Mutating a helical minibinder against a TrmB domain protein

The target was a protein containing the N-terminal domain of a TrmB transcription regulator. Its site was mostly helical, with one stretch around V21 and C24 and another running from K99 to A124.

Target sequence: MSDTPEMSDLLDAEDPRFQQVLSCVFGIKTHESRTYLTLLDHPGSTVAELADVLDRDRSNINRSLTTLIEKGLAERERRLLDSGGYIYQYTGTELPEAKSMLHDALDEWVERVHRSIDDYGEEAAS

The starting design, a 75-residue minibinder, met this site mainly through its second and third helices.

Starting binder: SLRAFFRGLSEKELIRAFKDVFEKFMVMYRALRARREEEEEEEEEEEADEKLFFLFVKFKIFHDAFQEVLAEKRA

Predicted complex (target, then binder):
Amino acid sequence: MSDTPEMSDLLDAEDPRFQQVLSCVFGIKTHESRTYLTLLDHPGSTVAELADVLDRDRSNINRSLTTLIEKGLAERERRLLDSGGYIYQYTGTELPEAKSMLHDALDEWVERVHRSIDDYGEEAAS
Amino acid sequence: SLRAFFRGLSEKELIRAFKDVFEKFMVMYRALRARREEEEEEEEEEEADEKLFFLFVKFKIFHDAFQEVLAEKRA
């Protein structure tokens, strides 16, 4: 037990928070996962509104939203103001779809590890 | 630490240890997948998903350490 890594040792560790699951699977930072979860609670938010809710500056929030859009976890829509300018409003990918994306990513990861295992210890032919 | 333990193994021992743990992960992964597919209640599906995702994160920590040490041994 003490010298040999086992799955039971890993299972005894504290369970990660859902933010950590998102970060691990999508390869995003923890604060970006927080931004996504906050956006689910505040659909249609602007950068300024999210910055206020998260107590973060607008440039940090804007970078996080860009990453989330690239990962398919957020979308933005341009809204024309009566003044003739624009603002962007953001929505988060709904949880059922995000969970489907998590399952797909997990399956792809498992497939890649499975394939890599065959290559790690191959005989001289590899 | 996990990396220290791995560094003390030969390359062949390291790969074998990883394969053994991966097989245990796969047993649990398949069991959780089967349980999820059988559940019709949203709460029970969510519980299975949560366990599956937590299992994944724990195994990824293990896999990352393995890859790092394997690369060191092959450098």

All structures and binding effects described here were computed rather than measured. Each trial mutated the running best, which was at first the starting design. Mutated positions always belong to the binder.

1. The first mutations were M26→L in helix 2 and F53→W and V57→L in helix 3. M26 had touched target V110, F53 target V21, L102 and H103, and V57 target P16, V21 and C24. Given these, the binder was predicted to bind better, and all three were carried forward. W53 additionally reached target F18 and L106, L57 met target Q20 and V21, and L26 only grazed the surface. The larger ring may have filled a hydrophobic patch, though its share of the gain was not isolated.

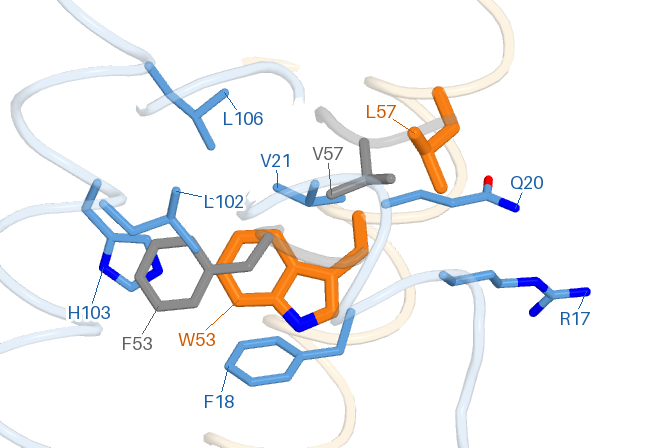
F53→W and V57→L near target F18, Q20, V21, L102 and L106, with old side chains gray, new ones orange and target residues blue. Each close-up shows one of several predicted models, with close polar atoms joined by dashes; the description keeps to bonds found in a majority of the models.

2. F22→H, W53→Y and F56→L changed three aromatics. F22, in helix 2, had rested on target V110, V113, H114 and I117, W53 on its patch, and F56, in helix 3, on target V21, C24, V25, L106 and W109. What they produced was far weaker predicted binding. No reliable pose emerged, perhaps because so much nonpolar surface was removed at once.

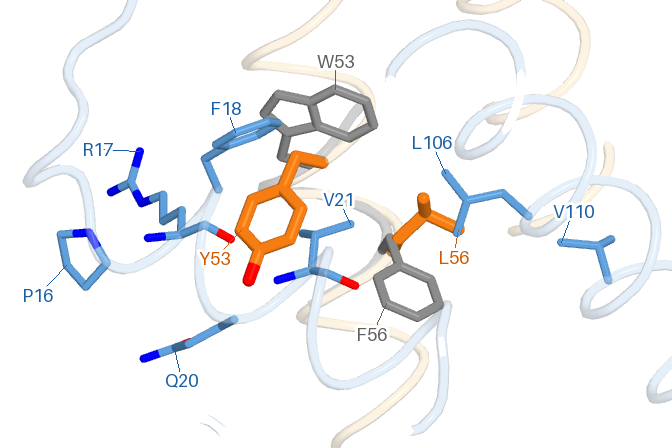
W53→Y and F56→L overlaid on the earlier pose, near target F18, V21 and L106.

3. W53→R, F54→N and F56→A all fell in helix 3. W53 and F56 had shared target V21 and L106, while F54 had no stable contact. The computed verdict was strongly detrimental, and the binder could not be placed with confidence. Arginine likely suited the greasy surface poorly, and alanine would have left a gap.

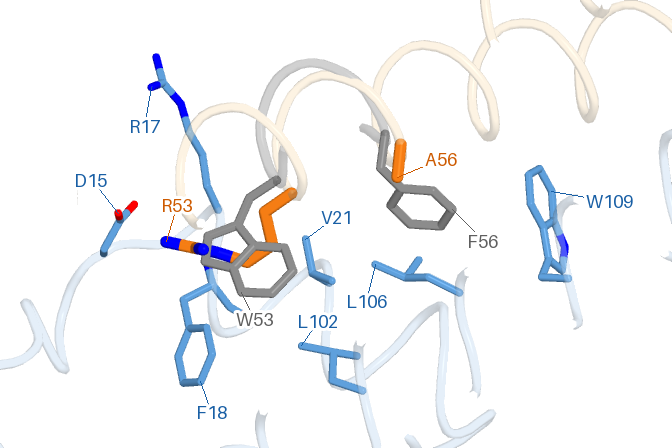
W53→R and F56→A overlaid on the earlier pose, near target F18, V21, L106 and W109.

4. E11→M and Q67→Y changed residues with little or no target contact, while F56→K replaced the ring between target V21 and W109. Carrying these, the binder was severely impaired in predicted binding, with no dependable pose. Burying lysine's charge was the likeliest cause, though it was not tested alone.

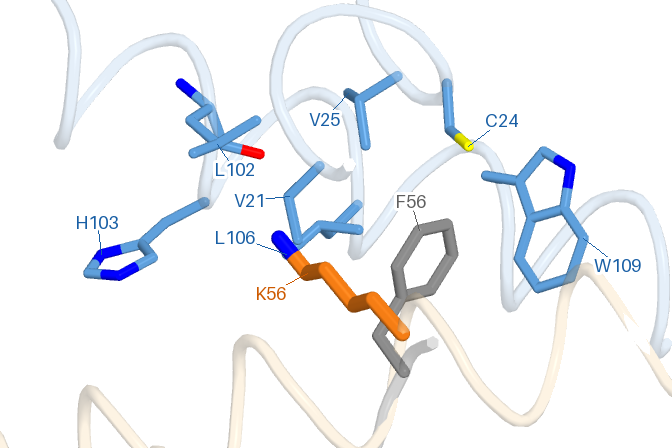
F56→K overlaid on the earlier pose, near target V21, C24, V25, L106 and W109.

5. Y29→K came with W53→F and L57→A. Y29, in helix 2, had hydrogen-bonded to target D107 and touched L106 and V110, while W53 and L57 flanked target V21. The modelled complex seemed about as tightly bound, and the running best stayed. K29 kept the nonpolar contacts without the hydrogen bonds, F53 met target K99, L102 and H103, and A57 met target V21 and C24. New packing by binder F25 and L26 may have offset the losses.

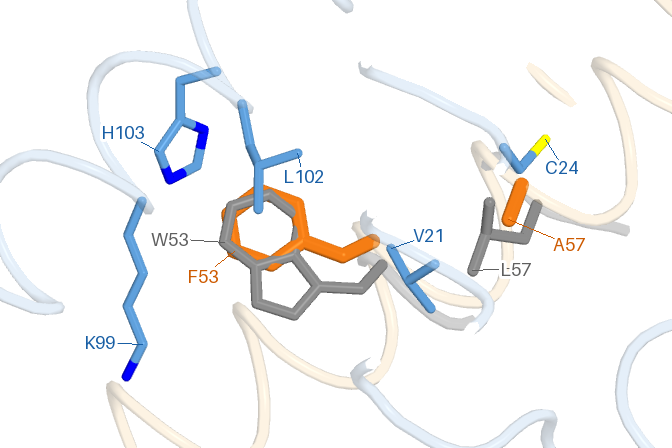
W53→F and L57→A near target V21, C24, L102 and H103, with the old binder overlaid on the new pose.

6. The next mutations were K19→R in helix 2 and F54→R and F59→L in helix 3. K19 had touched target I117, F59 target W109, and F54 nothing consistently. Their predicted effect was roughly neutral, and none was kept. R19 and L59 retained the old partners. R54 touched target P16 and formed a salt bridge with D15, which possibly added little because it competed with water.

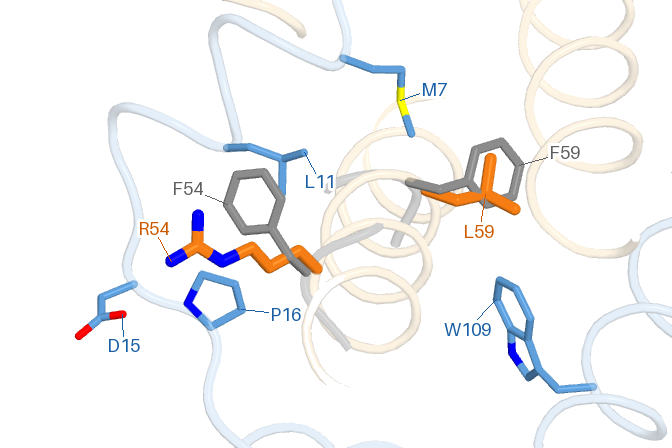
F54→R and F59→L near target D15, P16 and W109, with the old binder overlaid on the new pose.

7. Y29→H, F56→G and L57→V altered the partners of target D107, the V21–W109 surface and Q20, respectively. Given these, the binder was expected to bind far worse, and its placement became uncertain. Glycine probably both emptied the space F56 had filled and destabilized helix 3.

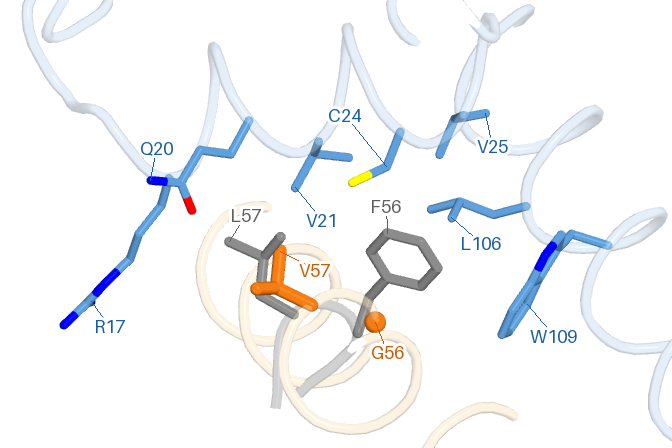
F56→G and L57→V overlaid on the earlier pose, near target Q20, V21, V25 and W109.

8. K19→E, W53→L and F54→S replaced a residue touching target I117, the ring spanning target F18 to L106, and a ring without a regular partner. The result was much weaker predicted binding and no trustworthy pose. Leucine may have been too small at 53, although the charge reversal at 19 could also have mattered.

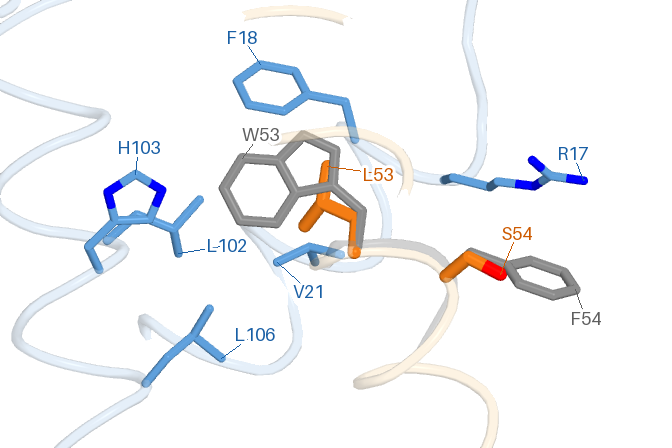
W53→L and F54→S overlaid on the earlier pose, near target R17, F18, L102 and L106.

9. R33→W stood alone. This helix 2 arginine had leaned on target H103 and formed a salt bridge with D107. The computed verdict was heavily detrimental, with no convincing pose. A bulky, neutral ring cannot supply the charge pair and may also have crowded the site.

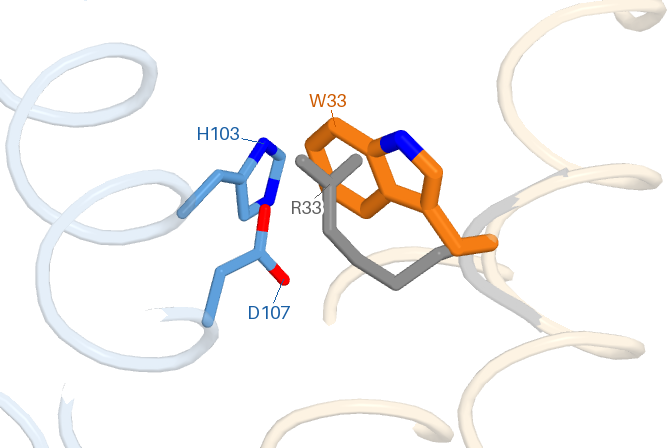
R33→W overlaid on the earlier pose, near target H103 and D107.

10. W53→M replaced only the ring contacting target F18, V21, L102, H103 and L106. Carrying it, the binder was impaired in predicted binding. Methionine kept the first three contacts but lost H103 and L106, suggesting that a broad aromatic covered this patch better than a slender chain.

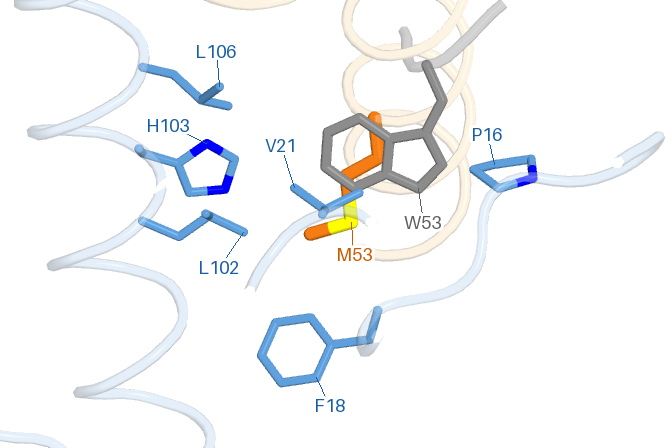
W53→M near target F18, V21, L102, H103 and L106.

11. F22→V, R36→L and L57→I were tried together. F22 had spanned target V110 to I117, R36 in helix 2 had brushed target H103, and L57 had touched target Q20 and V21. The modelled complex seemed much more loosely bound. L36 and I57 kept the same partners, but V22 held only target I117, making the missing ring the main suspect.

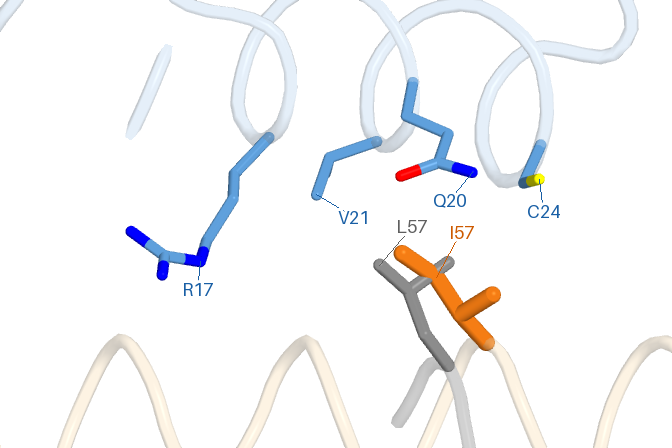
L57→I near target R17, Q20, V21 and C24.

12. L52→Y enlarged a helix 3 residue that had only skimmed target H103 and L106. Its predicted effect on binding was a large reduction. Tyrosine packed against both and hydrogen-bonded to target H103 and D107, but binder F22, R33 and F56 each lost a contact. Its bulk probably disturbed better interactions than it created.

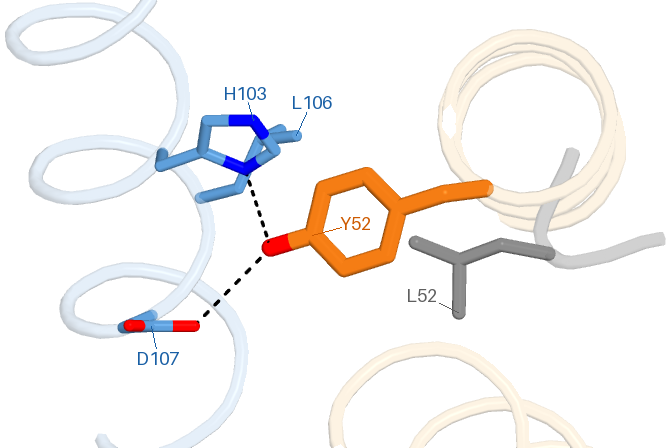
L52→Y near target H103, L106 and D107.

13. F59→M replaced a ring lying against target W109. Given this mutation, the binder was predicted to bind better, and it became the running best. M59 kept target W109 and added V110. Binder F22 moved from target V110 to W109, and binder L26 and L52 gained target H114 and L106, respectively. A flexible nonpolar chain may have let the helices settle more snugly.

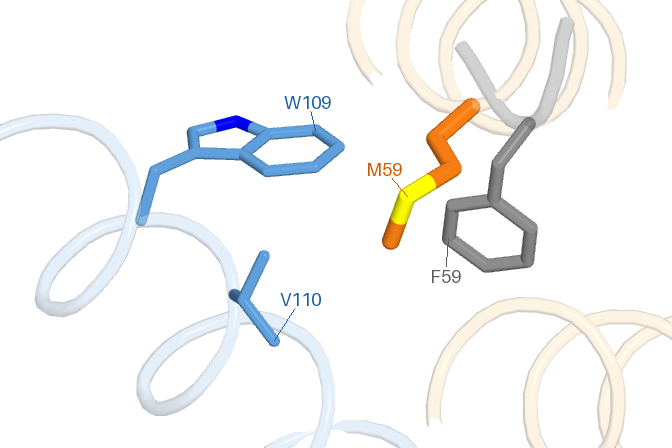
F59→M near target W109 and V110.

14. L52→I changed the branching of a residue now touching target L106. What it produced was essentially unaltered predicted binding, and it was not kept. The pose shifted and I52 met target H103 instead. A similarly sized aliphatic was apparently tolerable here.

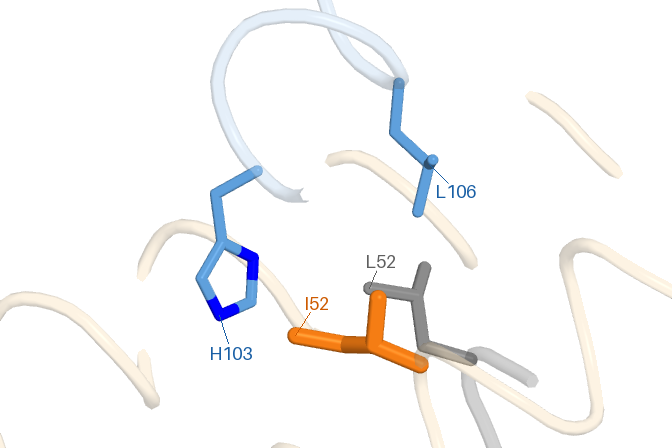
L52→I near target H103 and L106.

15. E23→R, Y29→F and M59→R came next. E23, in helix 2, had hydrogen-bonded to target H114, Y29 to target D107, and M59 had touched target W109 and V110. The computed verdict was sharply detrimental, and no pose was credible. A charge in methionine's nonpolar surroundings was a plausible cause, though the lost tyrosine hydroxyl and the reversal at 23 could have contributed.

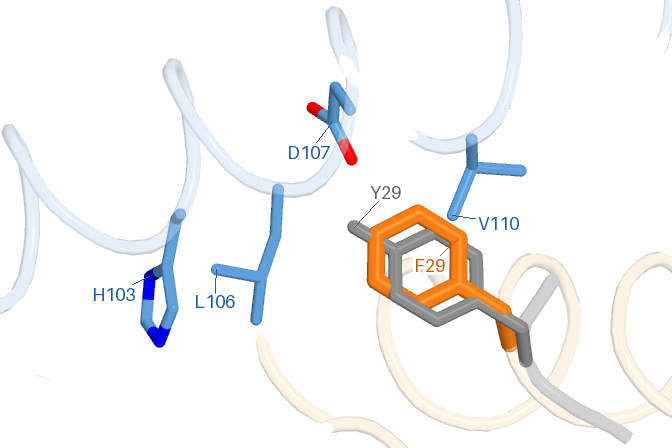
Y29→F overlaid on the earlier pose, near target L106, D107 and V110.

16. F22→Y came with R36→I and R74→E. F22 had contacted target W109, V113, H114 and I117, R36 target H103, and R74, at the end of helix 3, had paired with target E123. Carrying these, the binder was impaired in predicted binding. The pose shifted, Y22 lost target W109 but hydrogen-bonded to H114, and I36 hardly reached target H103. E74 sat near target E123, where repulsion likely contributed.

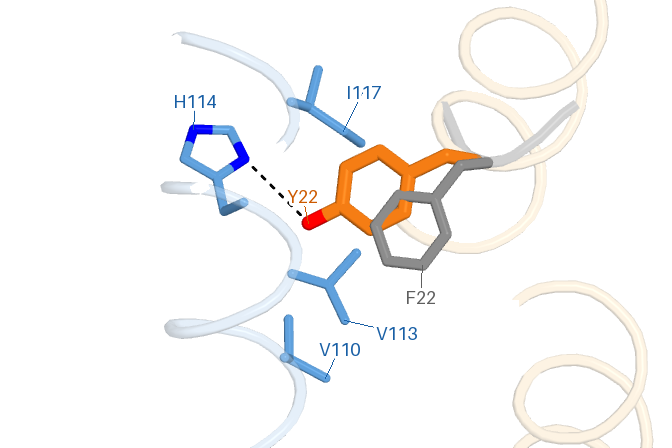
F22→Y near target V113, H114 and I117, with the old binder overlaid on the new pose.

17. K19→Y, F22→Y and Y29→L all lay in helix 2. K19 and F22 had shared target I117, and Y29 had gripped target L106, D107 and V110. The modelled complex seemed far more loosely bound. In a shifted pose, both new tyrosines kept the old partners and Y22 hydrogen-bonded to target H114, but L29 nearly lost touch. Binder D49 also lost its salt bridge to target K99. Shortening residue 29 may have loosened that end of the interface.

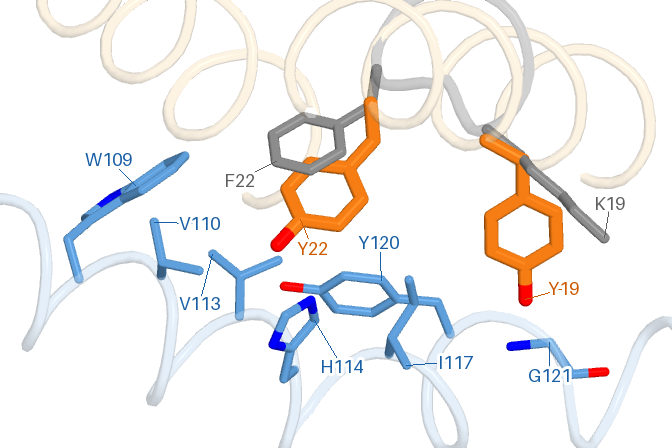
K19→Y and F22→Y near target W109, H114 and I117, with the old binder overlaid on the new pose.

18. E23→D, R36→L and F54→S changed residues that had hydrogen-bonded to target H114, touched target H103 and touched target R17, respectively. Their predicted effect was an improvement, and all three were kept. L36 still packed against target H103, while D23 and S54 scarcely reached their partners. The contacts did not explain the gain.

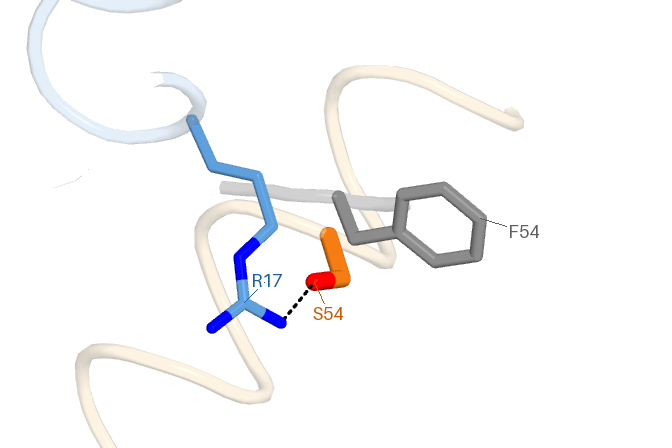
F54→S near target R17.

The best design overall came from trial 18 and was predicted to bind far better than the start, with a confidently modelled interface. It carried E23→D, M26→L, R36→L, F53→W, F54→S, V57→L and F59→M.

Final binder: SLRAFFRGLSEKELIRAFKDVFDKFLVMYRALRARLEEEEEEEEEEEADEKLWSLFLKMKIFHDAFQEVLAEKRA

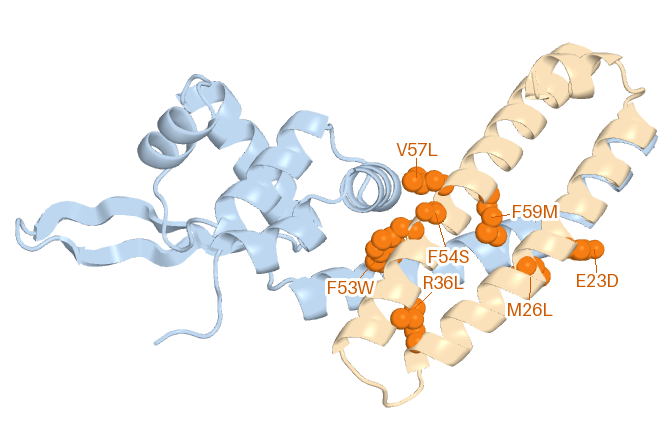
The whole final complex, with the target pale blue, the binder pale orange and side chains differing from the start as orange spheres.

For this target, the predictions favored an aromatic core on the binder: W53 across target F18, V21, L102, H103 and L106, F56 between target V21 and W109, and F22 along target W109 to I117. Every variant replacing F22 or F56 fared worse, although all carried other mutations too. Beside these rings, the predictions favored methionine at 59 and a modest aliphatic at 52.

Around that core, the favored design paired binder R33 and Y29 with target D107, binder D49 with target K99, and binder R74 with target E123. R33 had the clearest support, whereas lysine at 29 was tolerated in one combination, and position 54 needed no ring. The predictions argued against charged or tiny side chains in the core, bulky rings at 33 or 52, and probably an acid facing target E123. Added hydrogen bonds were no guarantee of better predicted binding when neighboring packing suffered.